# Shaping a nanobody against a redoxin domain-containing protein

A valine on a helix near the end of the chain is the landmark of this site on the target, a redoxin domain-containing protein from Alphaproteobacteria. The starting nanobody (VHH) gathers four side chains around that valine and hydrogen-bonds to its backbone with a fifth.

Target sequence: MLKPGTKIPELEFPLLAGGSWALQPEANARLRLISFYRGAFCGFCTRFMQQLNDLHTEFAELGIDLAGVSVDSRAVAQAWAKKNQIDKVSVGYGLLRKDVEACGIFASHFSRDGQELYFAEPALWLVKPDGELYLTIQSSVSCGRPDLESLVAGLKLLAVQGFPTRGNA

Starting nanobody: DVQLVESGGGLVQAGGSLRLSCAASGFTFSSYVMYWGRQAPGKGREWVSGILSNSTITAYASSVKGRFTISRDNAKNTLYLQMNNLKPEDTALYYCARFSFKRGTPSYWGQGTQVTVSS

Folding the sequences together gives this model.
Amino acid sequence: MLKPGTKIPELEFPLLAGGSWALQPEANARLRLISFYRGAFCGFCTRFMQQLNDLHTEFAELGIDLAGVSVDSRAVAQAWAKKNQIDKVSVGYGLLRKDVEACGIFASHFSRDGQELYFAEPALWLVKPDGELYLTIQSSVSCGRPDLESLVAGLKLLAVQGFPTRGNA
Amino acid sequence: DVQLVESGGGLVQAGGSLRLSCAASGFTFSSYVMYWGRQAPGKGREWVSGILSNSTITAYASSVKGRFTISRDNAKNTLYLQMNNLKPEDTALYYCARFSFKRGTPSYWGQGTQVTVSS
Repeated sequence: MLKPGTKIPELEFPLLAGGSWALQPEANARLRLISFYRGAFCGFCTRFMQQLNDLHTEFAELGIDLAGVSVDSRAVAQAWAKKNQIDKVSVGYGLLRKDVEACGIFASHFSRDGQELYFAEPALWLVKPDGELYLTIQSSVSCGRPDLESLVAGLKLLAVQGFPTRGNA
Repeated sequence: DVQLVESGGGLVQAGGSLRLSCAASGFTFSSYVMYWGRQAPGKGREWVSGILSNSTITAYASSVKGRFTISRDNAKNTLYLQMNNLKPEDTALYYCARFSFKRGTPSYWGQGTQVTVSS
């Protein structure tokens, strides 16, 4: 599990809207909230991502861009985002197993109908523009997610405090 | 270009009051979290207070809570710090700062305004 205040490892994944998500220490870099989710099969993940989408304006006011990513294929992620009206979060797809492992995110798999289904378990990161991990929340199971209204309220307080580094002792 | 110009400092006796102003230009003031910081002689700069772009949330360092009030007038692109019941330990050079989306932290651009509190 990565420690806050450290730089995240190299991470890149393609986006439904085109291009890729990657750390860019350039002039237009912003704070980024990344939701790693289990995939389109997960009802808890869908509800969480819809809530995150609905709160887009709150995060934008804090200078935070929103992304979500799973191991799902482009086709599966695109159909899922359209069906569930997730249009204000940048939706990534094709997250690689090596990147899940390098990021220290919990993962699960099981066999169904002779096929292995690998997926990342829920994780939420807030990353500063230079790649510093500011906030990390993760769970080994589908139900471990923060209350997003409380998270937004807490982030507003942290913002007016200047986003002081926490959890790095 | 971003400019922040602090004013309103001065010499005041303990127990007195001052109101600091920060005139902002070169950016959309109403879209940014704004801050006051201060630097006492021989010390590092410390965060004093912050205010959300729409003023709905403010926060204060414990040393000034209850005595200082941050506010903003987005129509005038101006940030304020009302300082009441001033103490000698409030003596410092006071700066305003804007949230830097690029850095993810406050950034200070002004020369500051000196506040000196005599006993």

Numbering runs sequentially along each chain and follows no antibody scheme. The valine is target V160, surrounded by binder V33, Y35, L52 and I57, with framework W47 supplying the hydrogen bond. Nearby, the binder's CDR3 loop lies against target L31, G63, G162 and F163. All structures and outcomes here are computed predictions, not measurements. Each mutant is made from, and compared with, the best design so far, called the incumbent.

1. F99→R replaces a CDR3 phenylalanine that rests against target L31 and F163. The mutant is far inferior by the score, and the starting design remains the incumbent. No reliable binding pose emerges, probably because a charged arginine is a poor substitute for an aromatic ring beside two hydrophobic side chains.

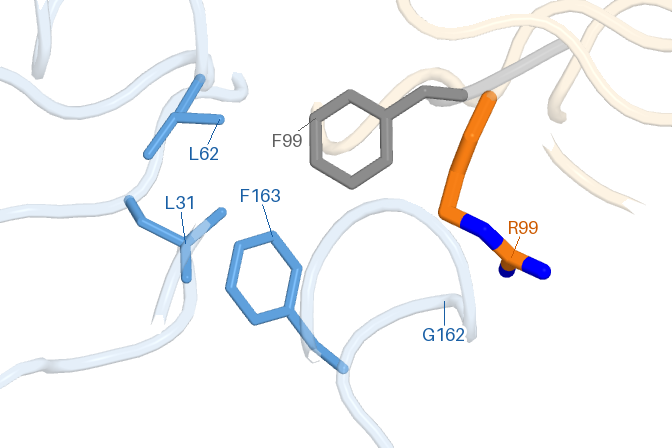
F99→R is shown with target L31, L62, G162 and F163, with the old side chain in gray, the new one in orange and target residues in blue. Here and below, any dashes link polar atoms that lie close in one sampled model; the text follows the consensus of the predictions, so the two can differ.

2. V33→T exchanges a methyl for a hydroxyl on a CDR1 residue that contacts target V160. By the score this mutant is superior, and it becomes the incumbent. Threonine keeps the contact, and binder A59 now meets V160 too. The branched shape probably preserves the fit while the hydroxyl suits partly exposed surroundings, although it makes no hydrogen bond to the target.

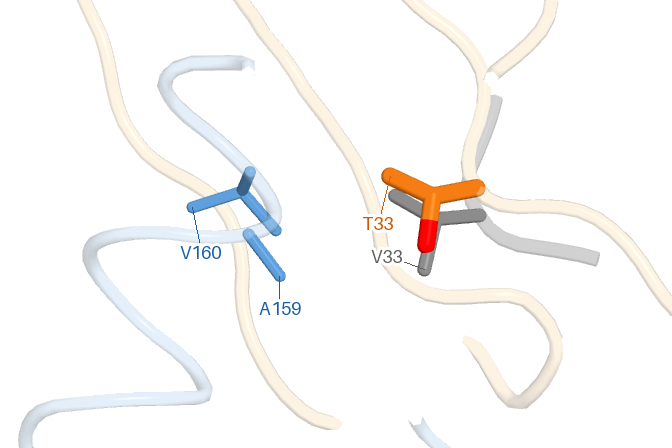
V33→T is shown beside target A159 and V160.

3. Y35→I alters a CDR1 tyrosine that hydrogen-bonds to the backbone of target A159 and lies against V160 and G162. The result is far inferior by the score. The nanobody cannot be placed with confidence. Isoleucine is shorter and has no hydroxyl, so it presumably gives up both the hydrogen bond and the broad contact of the ring.

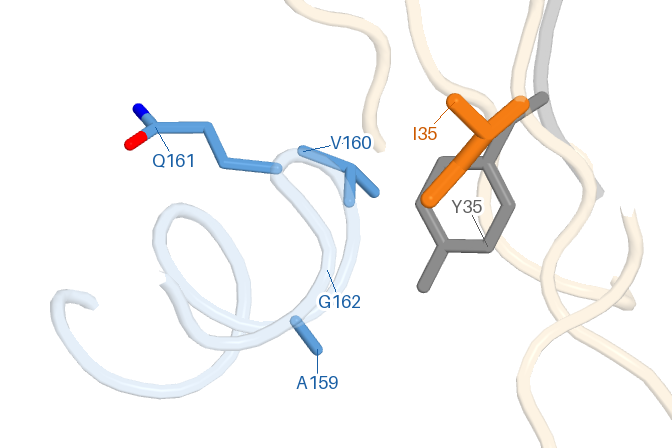
Y35→I is shown with target A159, V160, Q161 and G162.

4. G104→D adds an acidic side chain to a CDR3 glycine whose backbone hydrogen-bonds to target K128. This mutant is far inferior by the score. Although aspartate could in principle pair with the lysine, no dependable pose is found. The loop may need the small size or backbone freedom of glycine.

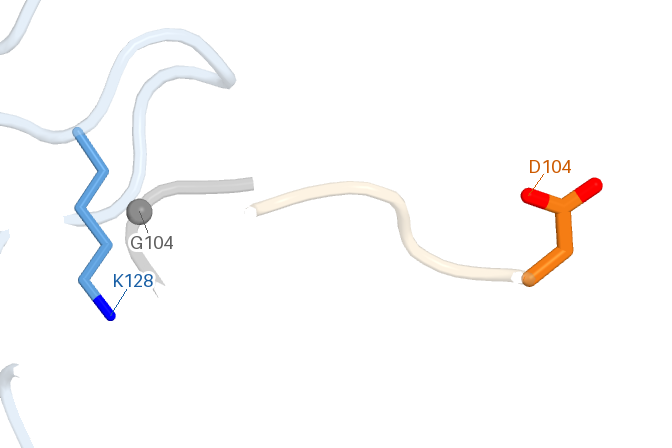
G104→D is overlaid on the earlier design's pose, beside target K128.

5. K102→F puts an aromatic ring in place of a CDR3 lysine that only grazes target A29 and P129. By the score, the mutant is far inferior. Its placement is uncertain, and the lysine's faint contacts do not explain so large a loss. A flexible, charged residue may simply suit a position at the edge of the interface.

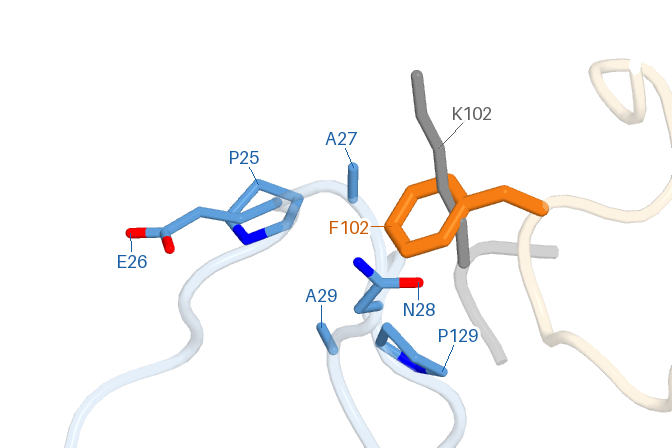
K102→F is shown near target P25, E26, A27, N28, A29 and P129.

6. P106→T changes the CDR3 proline that sits against target G162. The mutant proves far inferior by the score and has no trustworthy pose. Proline restricts its own backbone, and its ring can lie close against a glycine, which has no side chain in the way. Threonine probably loses both advantages.

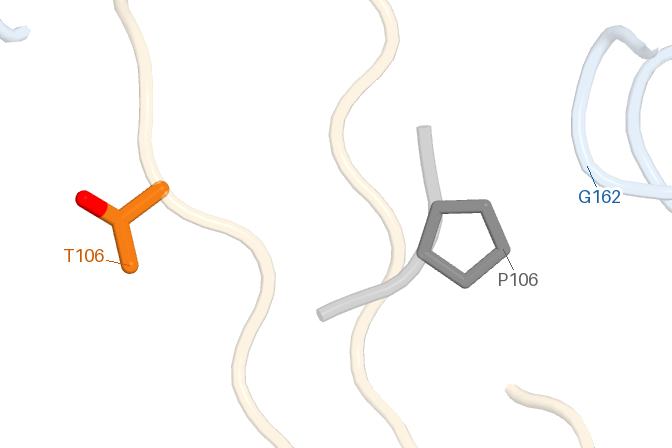
P106→T is laid onto the earlier design's pose, next to target G162.

7. N54→Y enlarges a CDR2 asparagine that makes only glancing contact with target E61. The outcome is far inferior by the score, with no convincing pose. The old contact offers little explanation; the ring may crowd the rim of the site or disturb the CDR2 turn.

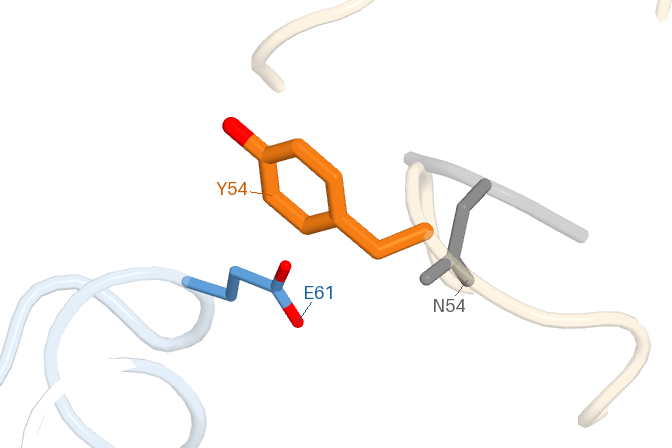
N54→Y is shown beside target E61.

8. P106→S substitutes a small polar residue for the proline on target G162. By the score this mutant is far inferior, so the incumbent still carries V33→T alone. The pose is again unreliable. Since unbranched serine fails as threonine does, loss of the proline ring is a likelier cause than crowding.

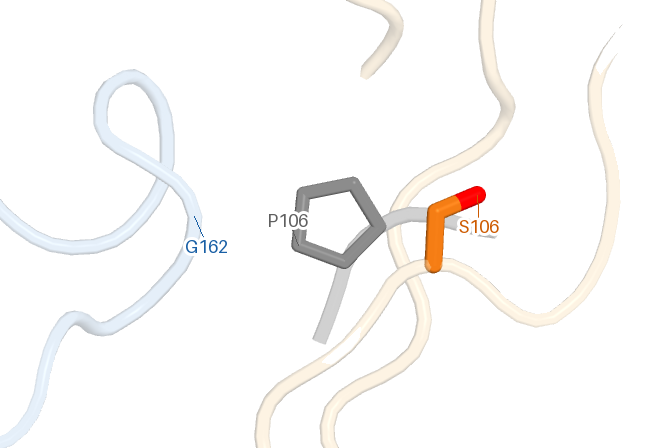
P106→S is superimposed on the earlier design's pose, with target G162.

9. F101→L trims a CDR3 ring that rests on target G63 to a smaller hydrophobic side chain. The mutant is superior by the score, and the incumbent becomes V33→T + F101→L. Leucine lightly brushes target A29, R30, L31, G63 and P129. Elsewhere, binder A59 leaves target V160, and binder G104 loses its hydrogen bond to target K128. These contacts do not account for the gain, though leucine may let the loop settle with less strain.

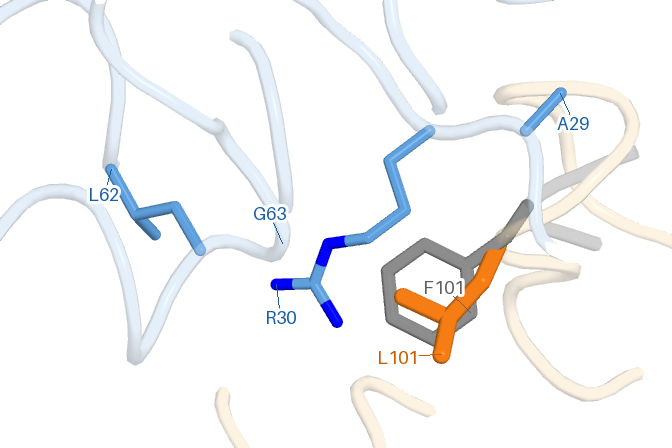
F101→L is shown among target A29, R30, L62 and G63.

10. G104→L adds hydrophobic bulk to the glycine, which now skims target L31, K128, P129, G162 and F163. This mutant is far inferior by the score. The new leucine presses on target L31, K128 and F163, and binder L101 settles on target G63, but binder F99 loses its contact with target L31. The added side chain appears to compete with F99 for the same surface.

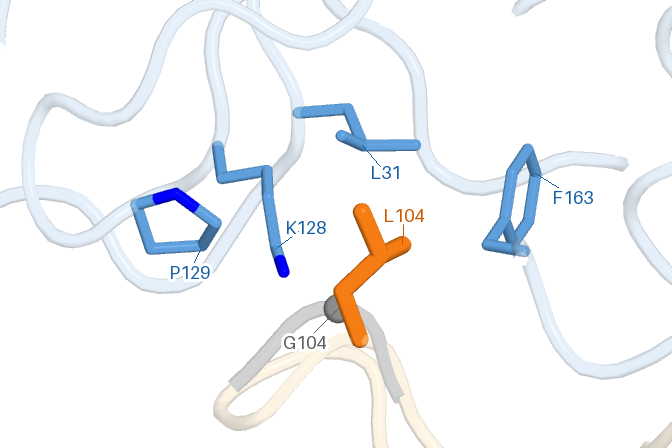
G104→L is shown with target L31, K128, P129 and F163.

11. T33→V restores the original CDR1 residue where threonine contacts target V160. The reversion is inferior by the score, and threonine stays. Valine touches target A159 as well as V160, so wider hydrophobic contact is not enough to help. Threonine is preferred with either residue at binder position 101, which suggests that a little polarity suits this spot.

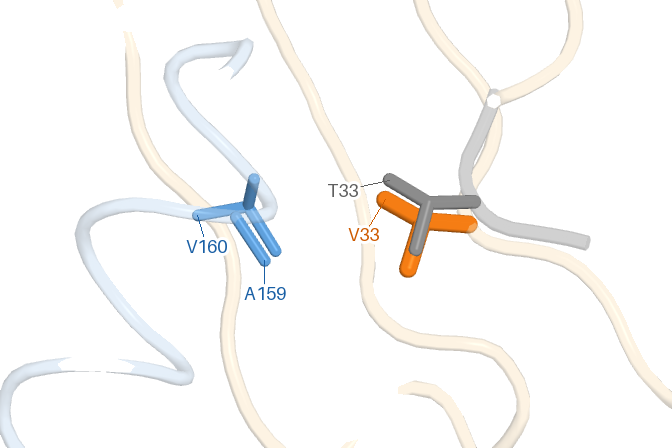
T33→V is shown next to target A159 and V160.

12. K102→F is now made with leucine next door at position 101, while the lysine still lies at the fringe of target A29 and P129. By the score the mutant is far inferior. Once more there is no reliable pose, suggesting that the earlier failure is not just a matter of having two phenylalanines side by side.

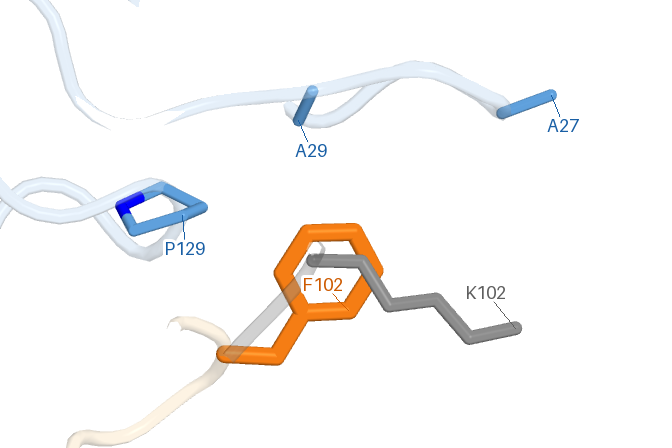
K102→F is overlaid on the earlier design's pose, near target A27, A29 and P129.

13. K102→I gives the same position, in faint contact with target A29 and P129, a branched aliphatic side chain. It is far inferior by the score. Isoleucine lies against target E26, and binder A59 regains target V160. A nonpolar group beside glutamate may be a poor trade for a positive charge, and loss of that charge would also fit the phenylalanine results.

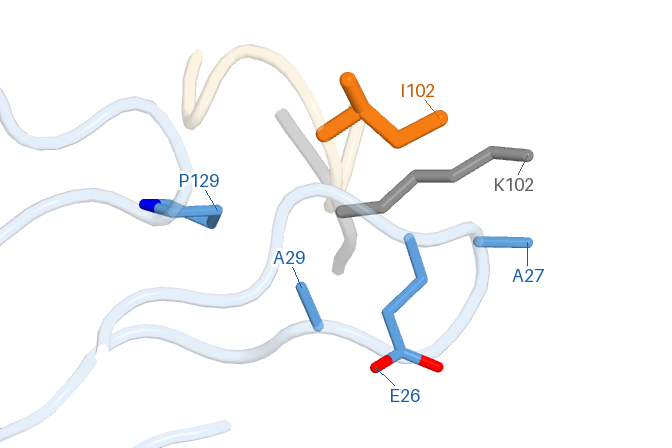
K102→I is shown with target E26, A27, A29 and P129.

14. Y35→I is made in the present incumbent, where the tyrosine still bonds to the backbone of target A159 and contacts V160 and G162. The mutant is far inferior by the score and cannot be positioned reliably. The apparent need for tyrosine's reach and hydroxyl persists after the change in CDR3.

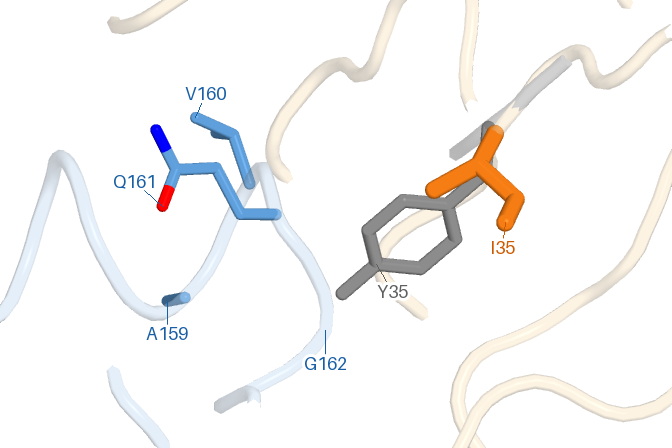
Y35→I is shown alongside target A159, V160, Q161 and G162.

15. I57→V removes one carbon from a CDR2 side chain that now lies against target K156, L157 and V160. By the score the mutant is superior, and the mutation joins the incumbent. Valine keeps K156 and V160 but gives up L157. The shorter branch may fit the helix more comfortably, though the contacts alone do not show why.

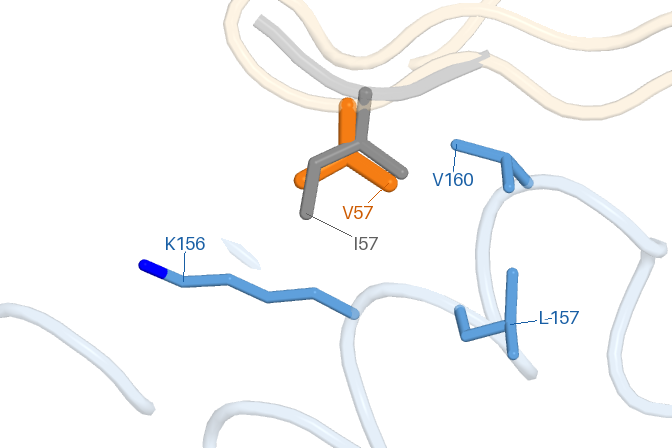
I57→V is shown with target K156, L157 and V160.

16. G104→L is made in this new incumbent, whose glycine lightly touches target K128, P129, G162 and F163. The mutant is far inferior by the score, and glycine is retained. Leucine contacts target L31, K128 and P129, while binder F99 again loses target L31. The same loss in two backgrounds supports the inference that bulk here displaces a more useful contact.

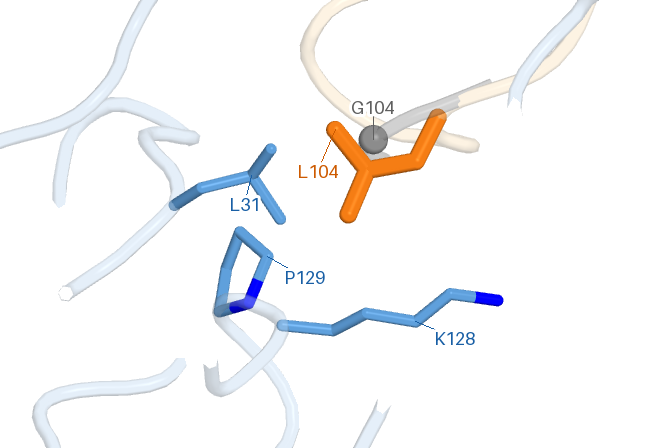
G104→L is shown beside target L31, K128 and P129.

The best design overall is V33→T + I57→V + F101→L. It is far superior to the starting nanobody by the score, and its interface is predicted with confidence.

Final nanobody: DVQLVESGGGLVQAGGSLRLSCAASGFTFSSYTMYWGRQAPGKGREWVSGILSNSTVTAYASSVKGRFTISRDNAKNTLYLQMNNLKPEDTALYYCARFSLKRGTPSYWGQGTQVTVSS

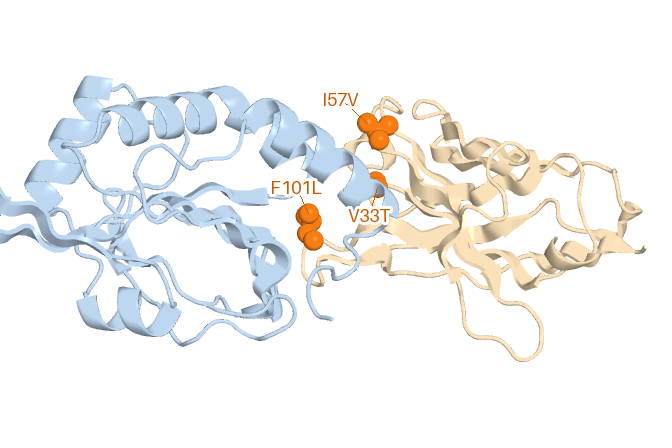
The whole final complex is shown with the target in pale blue, the binder in pale orange and the side chains that differ from the start as orange spheres.

The predictions favor a binder that encloses target V160 and hydrogen-bonds to the backbone around it. Binder Y35 bonds to target A159 and binder W47 to target V160, while binder T33, L52 and V57 complete the enclosure. Tyrosine is favored over isoleucine at position 35, small polar threonine over valine at 33, and compact valine over isoleucine at 57. W47 and L52 are never varied, so their importance is inferred from contacts alone.

In CDR3, the predictions favor aromatic F99 against target L31 and F163, rigid P106 against target G162, and leucine over phenylalanine at position 101. They also favor keeping binder N54, K102 and G104, however lightly these touch the target. The changes to avoid are arginine at 99, small polar replacements for the proline, a large ring at 54, hydrophobic residues at 102 and added bulk or charge at 104. At this site, predicted binding improves through conservative changes in size and polarity, and extra contact alone is no guarantee of a better design.